The binder covers a surface made of an exposed strand edge, the leucines beside it and a rim of charged and polar side chains. This surface belongs to an exonuclease domain-containing protein from Bifidobacterium, and the sequence used here may be just one domain of it.

Target sequence: MDTLLWIDVETTGLDPDSDALLEIGMLYTDGGLHPIDAPLDLVLRWDGTPDDFIKGMHGPNGLLDACRHGLEPKEAYRLAGEYAHRREALVAGSTVRFDRGMLDAHDPRILAGLGHRSLDVSALDEAARLWNPACRNARPERTTDHRCLHCLDDSIRLARHYRTLMEDACTASRND

Starting minibinder, 76 residues: MREYVFVVLLANGGIHNGAADLPDFDDPEDVAEAVREAVEAALPGYEVADVRAFPANEDSRDRSAEAVRAFLEATR

Predicted complex (target, then binder):
């Protein structure tokens, strides 16, 4: 299948059973990494009391303030699920097992029926660190503000980097 | 300053919801322009095509969900 569903979540922490989803981002691309649908970015209501980790992560980026008036979680899950089933797609992202685990724990219907495999750009990062550190060191700058639209852009830009450098590395090897 | 909740349609068709403290404008078009400016500053690289903004109150989440659904239907 040529279509990718890029996902990213922002959360109060790493535990799927006890931490909340704060933001859900989704975006489709084709296999050439060109966007083919509009992105979805949903901020969810969260009424909890932030600890220092959450304040540091989501205070400066405005997400904590936005969550006071975010969508009800069950409604956001339904909207995300509707988006995620618009097309058959391979799930993609950065360390995307985390995002899949969080979404599945909160509402397994969101990604229901999508295959278990993923295109994980963090795996490409680790391969580059081990086998071509020059390619890894040439990575594009990242926004790194822990907001889903920017994180999705960062992931897709990183995927494009490794696709281009893989193509170039094969060409260079042939010419030597 | 007044707290608003909003849903925007981005020029690429993307949908984003949020909240912001904005000046207490009388004219809805001024609110929409302030939301556009805030979103475009926070999300560089994205342009806003349409805005739904509401004063923050008990109804704001329902109105936001309705706006998200309307934009989703428009992009089917």
């Amino acid at each position: 299948m040529d279509t990718l569903l890029w996902i990213d979540v922002e959360t109060t922490g790493l535990d799927p059973d006890s931490d909340a989803l704060l933001e859900i981002g989704m975006l489709y691309t084709d296999g050439g990494l060109h966007p083919i649908d509009a992105p979805l970015d949903l901020v969810l209501r969260w009424d909890g009391t932030p600890d220092d980790f959450i304040k540091g992560m989501h205070g400066p980026n405005g997400l904590l303030d936005a969550c006071r008036h975010g969508l009800e979680p069950k409604e956001a899950y339904r909207l995300a699920g509707e988006y995620a089933h618009r097309r058959e797609a391979l799930v993609a992202g950065s360390t995307v097992r985390f995002d899949r685990g969080m979404l599945d724990a909160h509402d397994p219907r969101i990604l229901a029926g999508l295959g278990h495999r993923s295109l994980d750009v963090s795996a490409l990062d680790e391969a580059a660190r081990l086998w071509n550190p020059a390619c890894r060191n040439a990575r594009p700058e990242r926004t790194t503000d822990h907001r889903c639209l920017h994180c999705l852009d960062d992931s897709i830009r990183l995927a494009r980097h490794y696709r281009t450098l893989m193509e170039d590395a094969c060409t260079a090897s042939r010419n030597d | 300053m007044r707290e608003y909740v909003f849903v925007v349609l981005l020029a690429n068709g993307g949908i984003h919801n949020g909240a912001a403290d904005l000046p207490d404008f009388d004219d809805p078009e001024d609110v929409a322009e302030a939301v556009r400016e805030a979103v475009e500053a926070a999300l560089p690289g994205y342009e806003v095509a349409d805005v739904r903004a509401f004063p923050a109150n008990e109804d704001s989440r329902d109105r936001s969900a309705e706006a998200v659904r309307a934009f989703l239907e428009a992009t089917r």

At the outset, the binder's second strand pairs with the target backbone at Pro39 and Asp41, while its second helix lies across target Leu40, Leu42 and Leu79. All structures here are predicted, and effects on binding come from scoring their interfaces, not from measurement. Each round mutates the incumbent, the best binder so far, and is compared with it.

## Round 1: V5W and G14H

What do V5W and G14H, in the binder's first and second strands, do together?

Result: The variant ranks far lower, and the starting design remains the incumbent. Binder Val5 rests against target His69, and binder Gly14 grazes target Ala38 and Pro39. The mutant cannot be placed reliably on the target, so its contacts are unknown. Added bulk may obstruct the strand pairing, but neither mutation is tested alone.

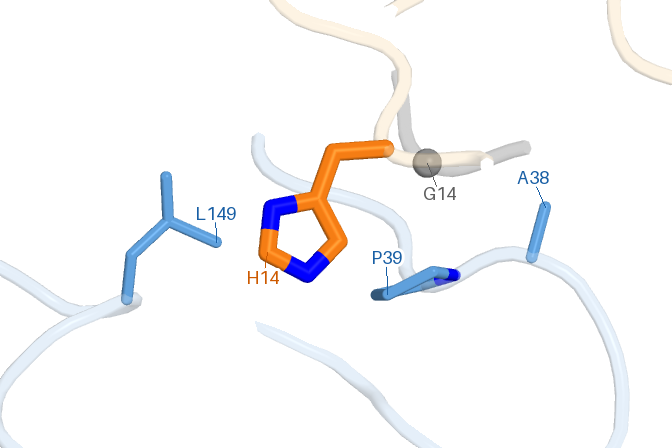
G14H is shown with target Ala38, Pro39 and Leu149, the old residue in gray, the new in orange and the target in blue. Only one of the repeated predictions is pictured each time, with dashes for its possible hydrogen bonds; the text counts only contacts that most of the models share.

## Round 2: R61Q

How does R61Q, in the second helix, fare?

Result: Predicted binding is stronger, and R61Q is kept. Binder Arg61 forms a salt bridge with target Glu72 but sits close to the positive charge of target Arg45. Gln61 hydrogen-bonds to the backbone of target Gly70 and Glu72 and lies against Leu71 and Glu72. A neutral amide may suit this patch of mixed charge because it bonds without repulsion.

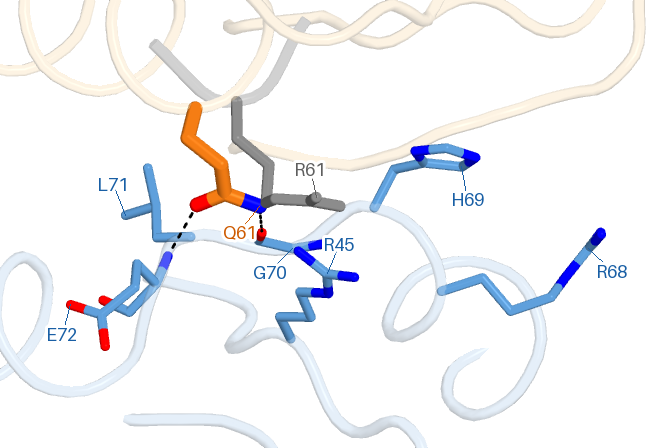
R61Q is shown among target Arg45, Gly70, Leu71 and Glu72.

## Round 3: E3T and R69A

What follows from pairing E3T in the first strand with R69A in the second helix?

Result: The pair outperforms the incumbent in silico, and both mutations carry forward. Binder Thr3 still touches target His69 but gives up the hydrogen bond Glu3 makes to it, along with a salt bridge to target Arg68. Binder Ala69 loses a salt bridge to target Glu75 and most contact with Leu79, while escaping the like charge of Arg78. Elsewhere, binder Leu72 gains contact with target Leu79, and binder Gln61 leaves target Leu71. Exposed salt bridges may be worth little here, though the two effects cannot be separated.

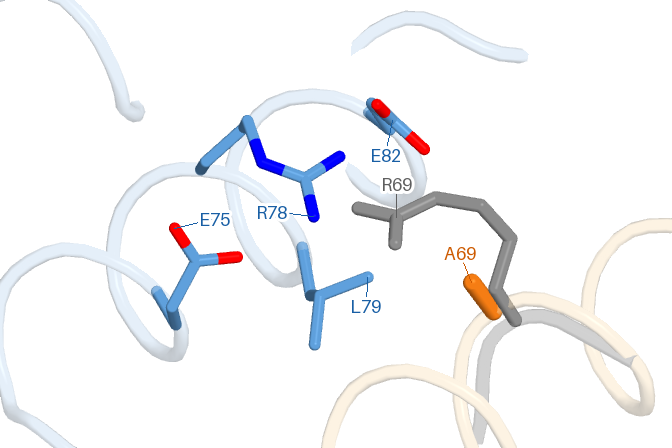
R69A is shown with target Glu75, Arg78, Leu79 and Glu82.

## Round 4: L10W

How does the design respond to L10W in the first strand?

Result: It ranks lower, so Leu10 stays. Binder Leu10 only brushes target Leu149, whereas Trp10 packs against it, and binder His16 gains a hydrogen bond to the backbone of target Asp41. These added contacts do not explain the decline.

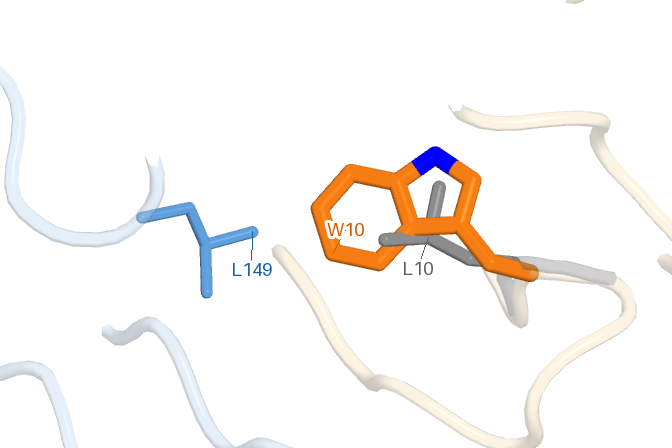
L10W is shown beside target Leu149.

## Round 5: T3E and Q61R

What happens when T3E and Q61R restore two starting residues?

Result: The modelled interface deteriorates sharply, and both are discarded. Binder Glu3 regains its bonds to target Arg68 and His69. Binder Arg61 recovers the salt bridge to target Glu72 and bonds to the backbone of Arg68 and Gly70, but again approaches Arg45. Binder Leu72 also loses target Leu79. Repulsion and lost packing may outweigh the polar gains, with the share of each mutation unknown.

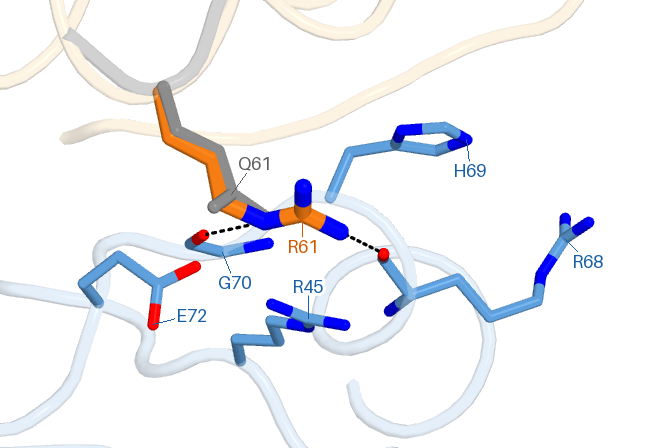
Q61R is shown with target Arg45, Arg68, Gly70 and Glu72.

## Round 6: R76L

What is the effect of R76L at the binder's C terminus?

Result: Predicted binding is much weaker, and Arg76 is retained. Binder Arg76 lies near the like charge of target Arg86, which Leu76 scarcely reaches. Removing that repulsion might be expected to help, so the local contacts leave the drop unexplained. Farther away, binder Leu43 loses its packing against target His150.

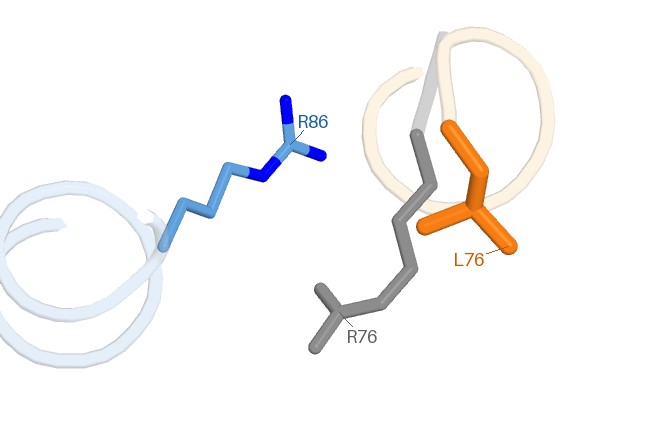
R76L is shown beside target Arg86.

## Round 7: S64A

Where does S64A, in the second helix, leave the design?

Result: It ranks about level with the incumbent and is not adopted. Serine and alanine both make only glancing contact with target Leu71, which suggests that the hydroxyl contributes little.

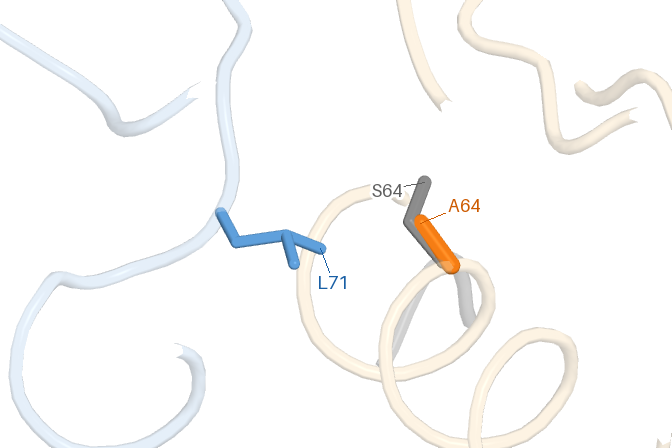
S64A is shown next to target Leu71.

## Round 8: A38Y

How does A38Y, in the first helix, compare?

Result: It is superior by the score and joins the incumbent. Neither alanine nor tyrosine at this binder position keeps a consistent contact with the target, so the contacts offer no explanation. An effect on the binder's own fold is one possibility.

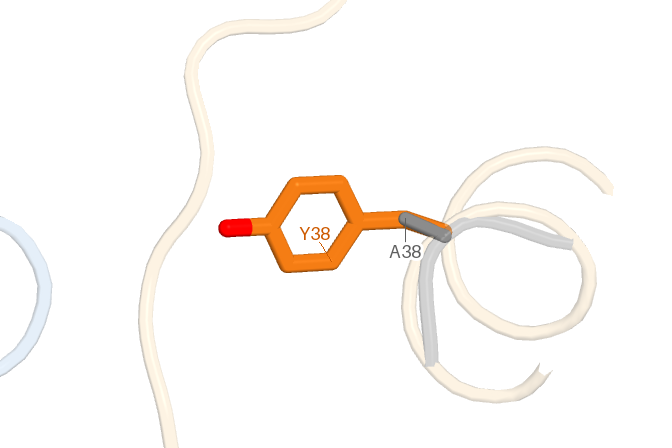
A38Y is shown with no target residue near enough to draw.

## Round 9: G13S

What comes of G13S in the second strand?

Result: The variant underperforms in silico, and Gly13 stays. Binder Gly13 skims target Ala38, and Ser13 skims Pro39 as well. Binder Asn12 loses its packing against target Pro39, binder Pro44 loses its backbone hydrogen bond to target His150, and binder Leu72 trades target Leu79 for Tyr83. Even a small side chain here may shift how the binder sits.

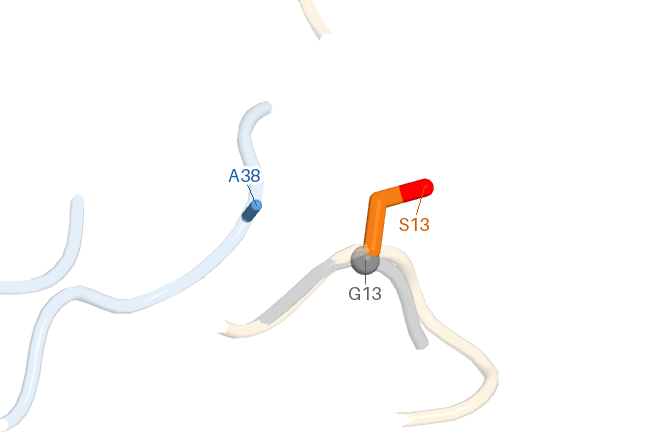
G13S is shown beside target Ala38.

## Round 10: A65M and A69I

What do A65M and A69I, a turn apart on the second helix, do?

Result: The modelled interface deteriorates, and both alanines remain. Binder Ala65 contacts target Glu75, and Met65 extends to Leu71 and Leu79 too. Binder position 69 swaps a faint contact with target Leu79 for one with Arg78. Meanwhile, binder Ile15 and His16 lose packing against target Leu40 and Asp41, and binder Tyr46 loses a hydrogen bond to the backbone of target Leu149. A bulkier helix face may lift other parts of the binder away.

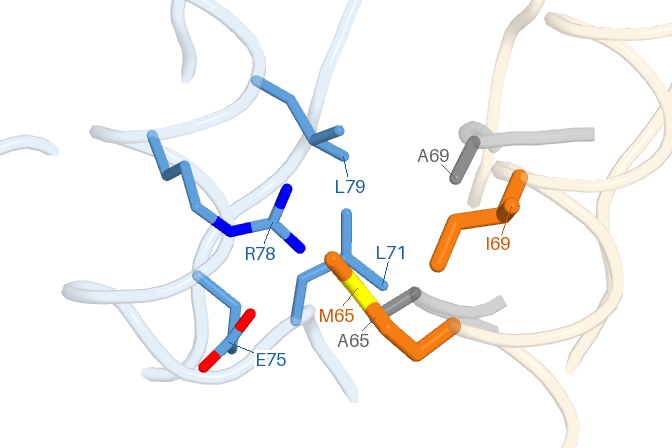
A65M and A69I are shown with target Leu71, Glu75, Arg78 and Leu79.

## Round 11: G14A and I15L

How do the neighbouring second-strand mutations G14A and I15L fare?

Result: They are far inferior by the score, and neither is kept. In the incumbent, Gly14 lightly touches target Ala38 and Pro39, while binder Ile15 pairs with the backbone of target Pro39 and Asp41 and packs against Leu40. The mutant has no dependable predicted placement. The pairing may need glycine's small size, isoleucine's preference for strands, or both.

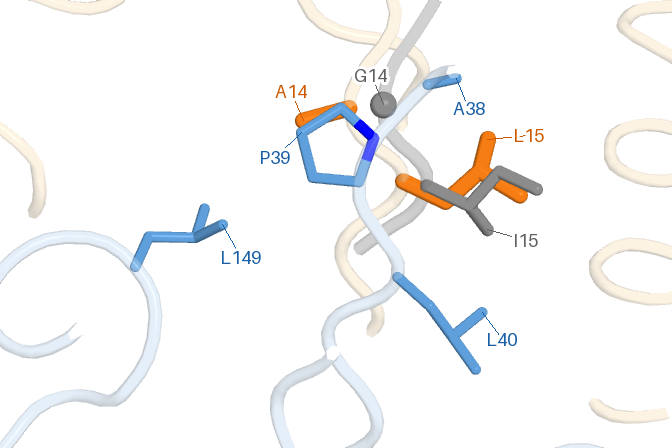
G14A and I15L are shown with target Ala38, Pro39, Leu40 and Leu149.

## Round 12: T75S

What does T75S do at the end of the second helix?

Result: The modelled interface improves, and Ser75 is carried forward. Binder Thr75 hardly meets target Arg86, whereas Ser75 hydrogen-bonds to it. Without threonine's methyl group, the hydroxyl may turn more freely toward the arginine.

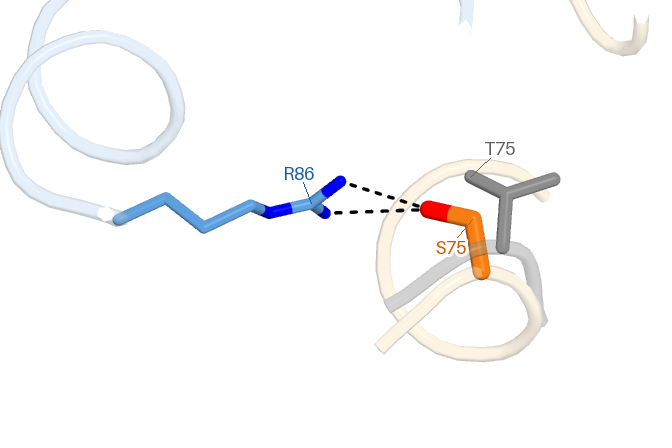
T75S is shown beside target Arg86.

## Round 13: R76W

How does the terminal mutation R76W compare with the incumbent?

Result: It ranks far lower and is dropped. Binder Trp76 replaces the like-charge approach to target Arg86 with packing against Tyr83 and Arg86, but binder Leu72 loses target Leu79. Since leucine also fares badly at position 76, this chain end may prefer a polar residue, though the contacts do not show why.

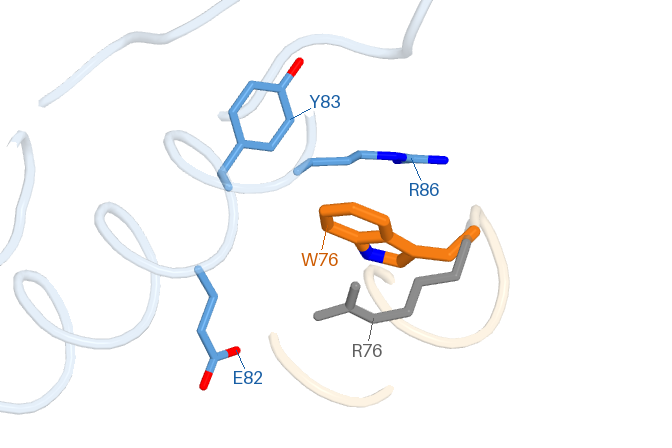
R76W is shown with target Glu82, Tyr83 and Arg86.

## Round 14: V68A

What follows from V68A in the middle of the second helix?

Result: Predicted binding is much weaker, so Val68 stays. Binder Val68 nestles against target Leu42 and Leu79, while Ala68 only grazes Leu79. Binder Leu72 also loses target Leu40. Removing two methyl groups probably leaves a gap in the hydrophobic centre of the interface.

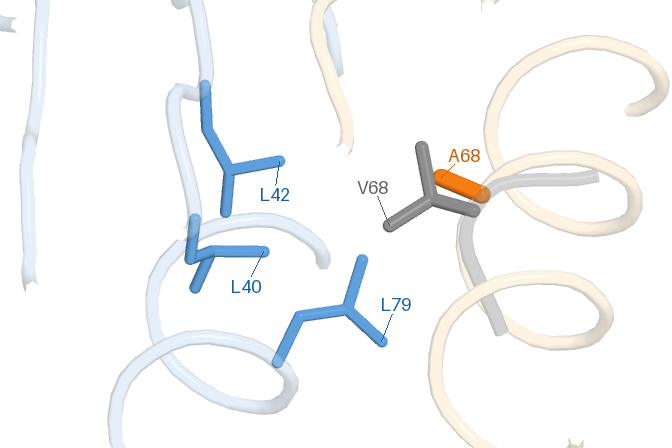
V68A is shown with target Leu40, Leu42 and Leu79.

## Round 15: A56M

What is the effect of the loop mutation A56M?

Result: The variant is inferior by the score and is set aside. Binder Met56 presses against target His69, which Ala56 only brushes, and binder Val5 loses its own contact with that histidine. Binder Leu43 gains target Arg147, and binder Leu72 moves from target Leu79 to Tyr83. The methionine may be displacing useful packing.

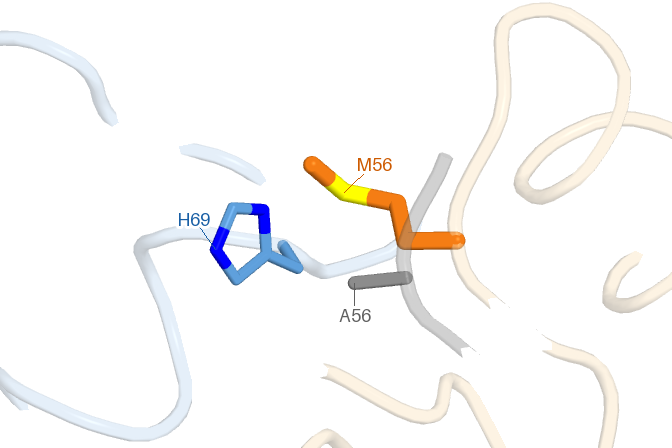
A56M is shown beside target His69.

## Round 16: Y46L and Q61P

What happens with Y46L in a loop and Q61P in the second helix?

Result: The pair underperforms heavily in silico, and the incumbent stands. Binder Tyr46 lies against target Leu149 and His150 and hydrogen-bonds to Asp153 and the Leu149 backbone; Leu46 holds no lasting contact. Binder Gln61, here bonded to target Arg45, gives way to a proline that simply rests on target Glu72. Lost hydrogen bonds at either site could be responsible, as could proline's constraint on the backbone.

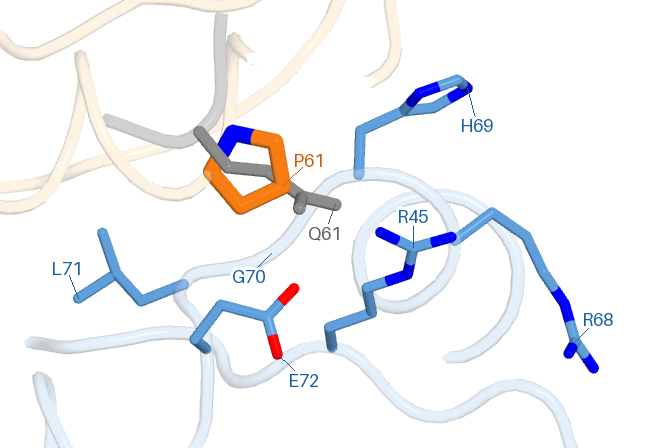
Q61P is shown among target Arg45, Gly70, Leu71 and Glu72.

## Round 17: A42L and P44S

How do A42L in the first helix and P44S in the following loop fare?

Result: Together they rank higher, and both enter the incumbent. Binder Leu42 reaches target Asn61, where Ala42 has no stable contact. Binder Ser44 keeps the backbone hydrogen bond that proline makes to target His150. Binder Asn17 gains backbone pairing with target Asp41, and binder Tyr46 gains packing against target Asp153. The binder may sit more snugly, but neither mutation can be credited alone.

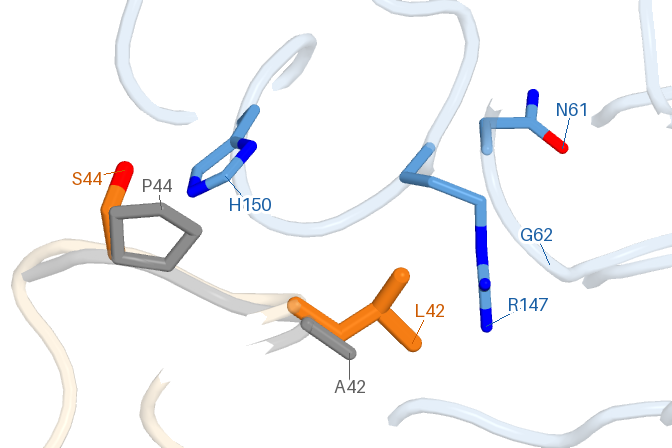
A42L and P44S are shown with target Asn61, Gly62, Arg147 and His150.

## Round 18: L42I and Q61R

What comes of L42I in the first helix combined with Q61R in the second?

Result: Predicted binding is essentially unchanged, and neither is adopted. Binder Ile42 exchanges packing against target Asn61 for light touches on Asn61, Asp145, Arg147 and His150. Binder Arg61 keeps glutamine's contacts with target Arg45 and Gly70 and adds a salt bridge to Glu72 and a bond to the Arg68 backbone, while bringing like charge near Arg45. Gains and costs may cancel, so any penalty for this arginine seems to depend on context.

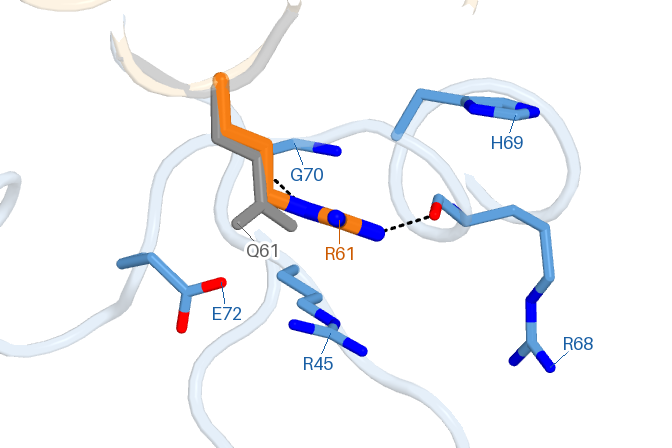
Q61R is shown with target Arg45, Arg68, His69, Gly70 and Glu72.

## The final design

The best design is the incumbent from round 17, carrying E3T, A38Y, A42L, P44S, R61Q, R69A and T75S. It ranks far higher than the start, and its interface is predicted with confidence.

Final sequence: MRTYVFVVLLANGGIHNGAADLPDFDDPEDVAEAVREYVEALLSGYEVADVRAFPANEDSQDRSAEAVAAFLEASR

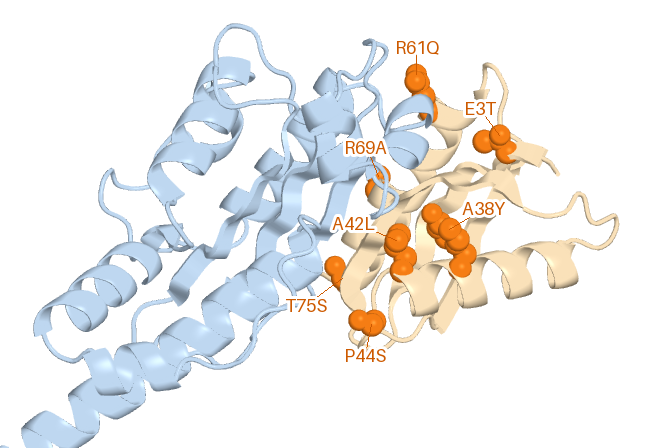
The whole final complex is shown with the target in pale blue, the binder in pale orange and the side chains that differ from the start as orange spheres.

## What this target wants from a binder

The predictions favor a paired strand beside a closely fitting hydrophobic helix face. Binder Ile15, His16 and Asn17 run along target Pro39 to Val43, while binder Val68 and Leu72 cover target Leu40, Leu42 and Leu79. Position 68 appears to need more nonpolar bulk than alanine offers, and every variant that loses the contact between binder Leu72 and target Leu79 ranks lower.

Around this centre, the favored design has modest side chains at binder positions 3, 5 and 19 against target His69, Tyr46 bonding to target Asp153, and Ser75 bonding to target Arg86. Neutral glutamine is preferred at binder position 61, although arginine ties in one combination. Binder Leu42 and Ser44 are favored as a pair, and binder Tyr38 and Arg76 for reasons the contacts do not reveal.

The predictions argue against replacing binder Gly13, enlarging positions 10 or 56, enlarging 65 and 69 together, or making position 76 hydrophobic. Binder Gly14 and Tyr46 are also best left alone, though that evidence comes from double mutations. Extra contacts or salt bridges do not reliably strengthen predicted binding, especially when existing packing is lost in exchange.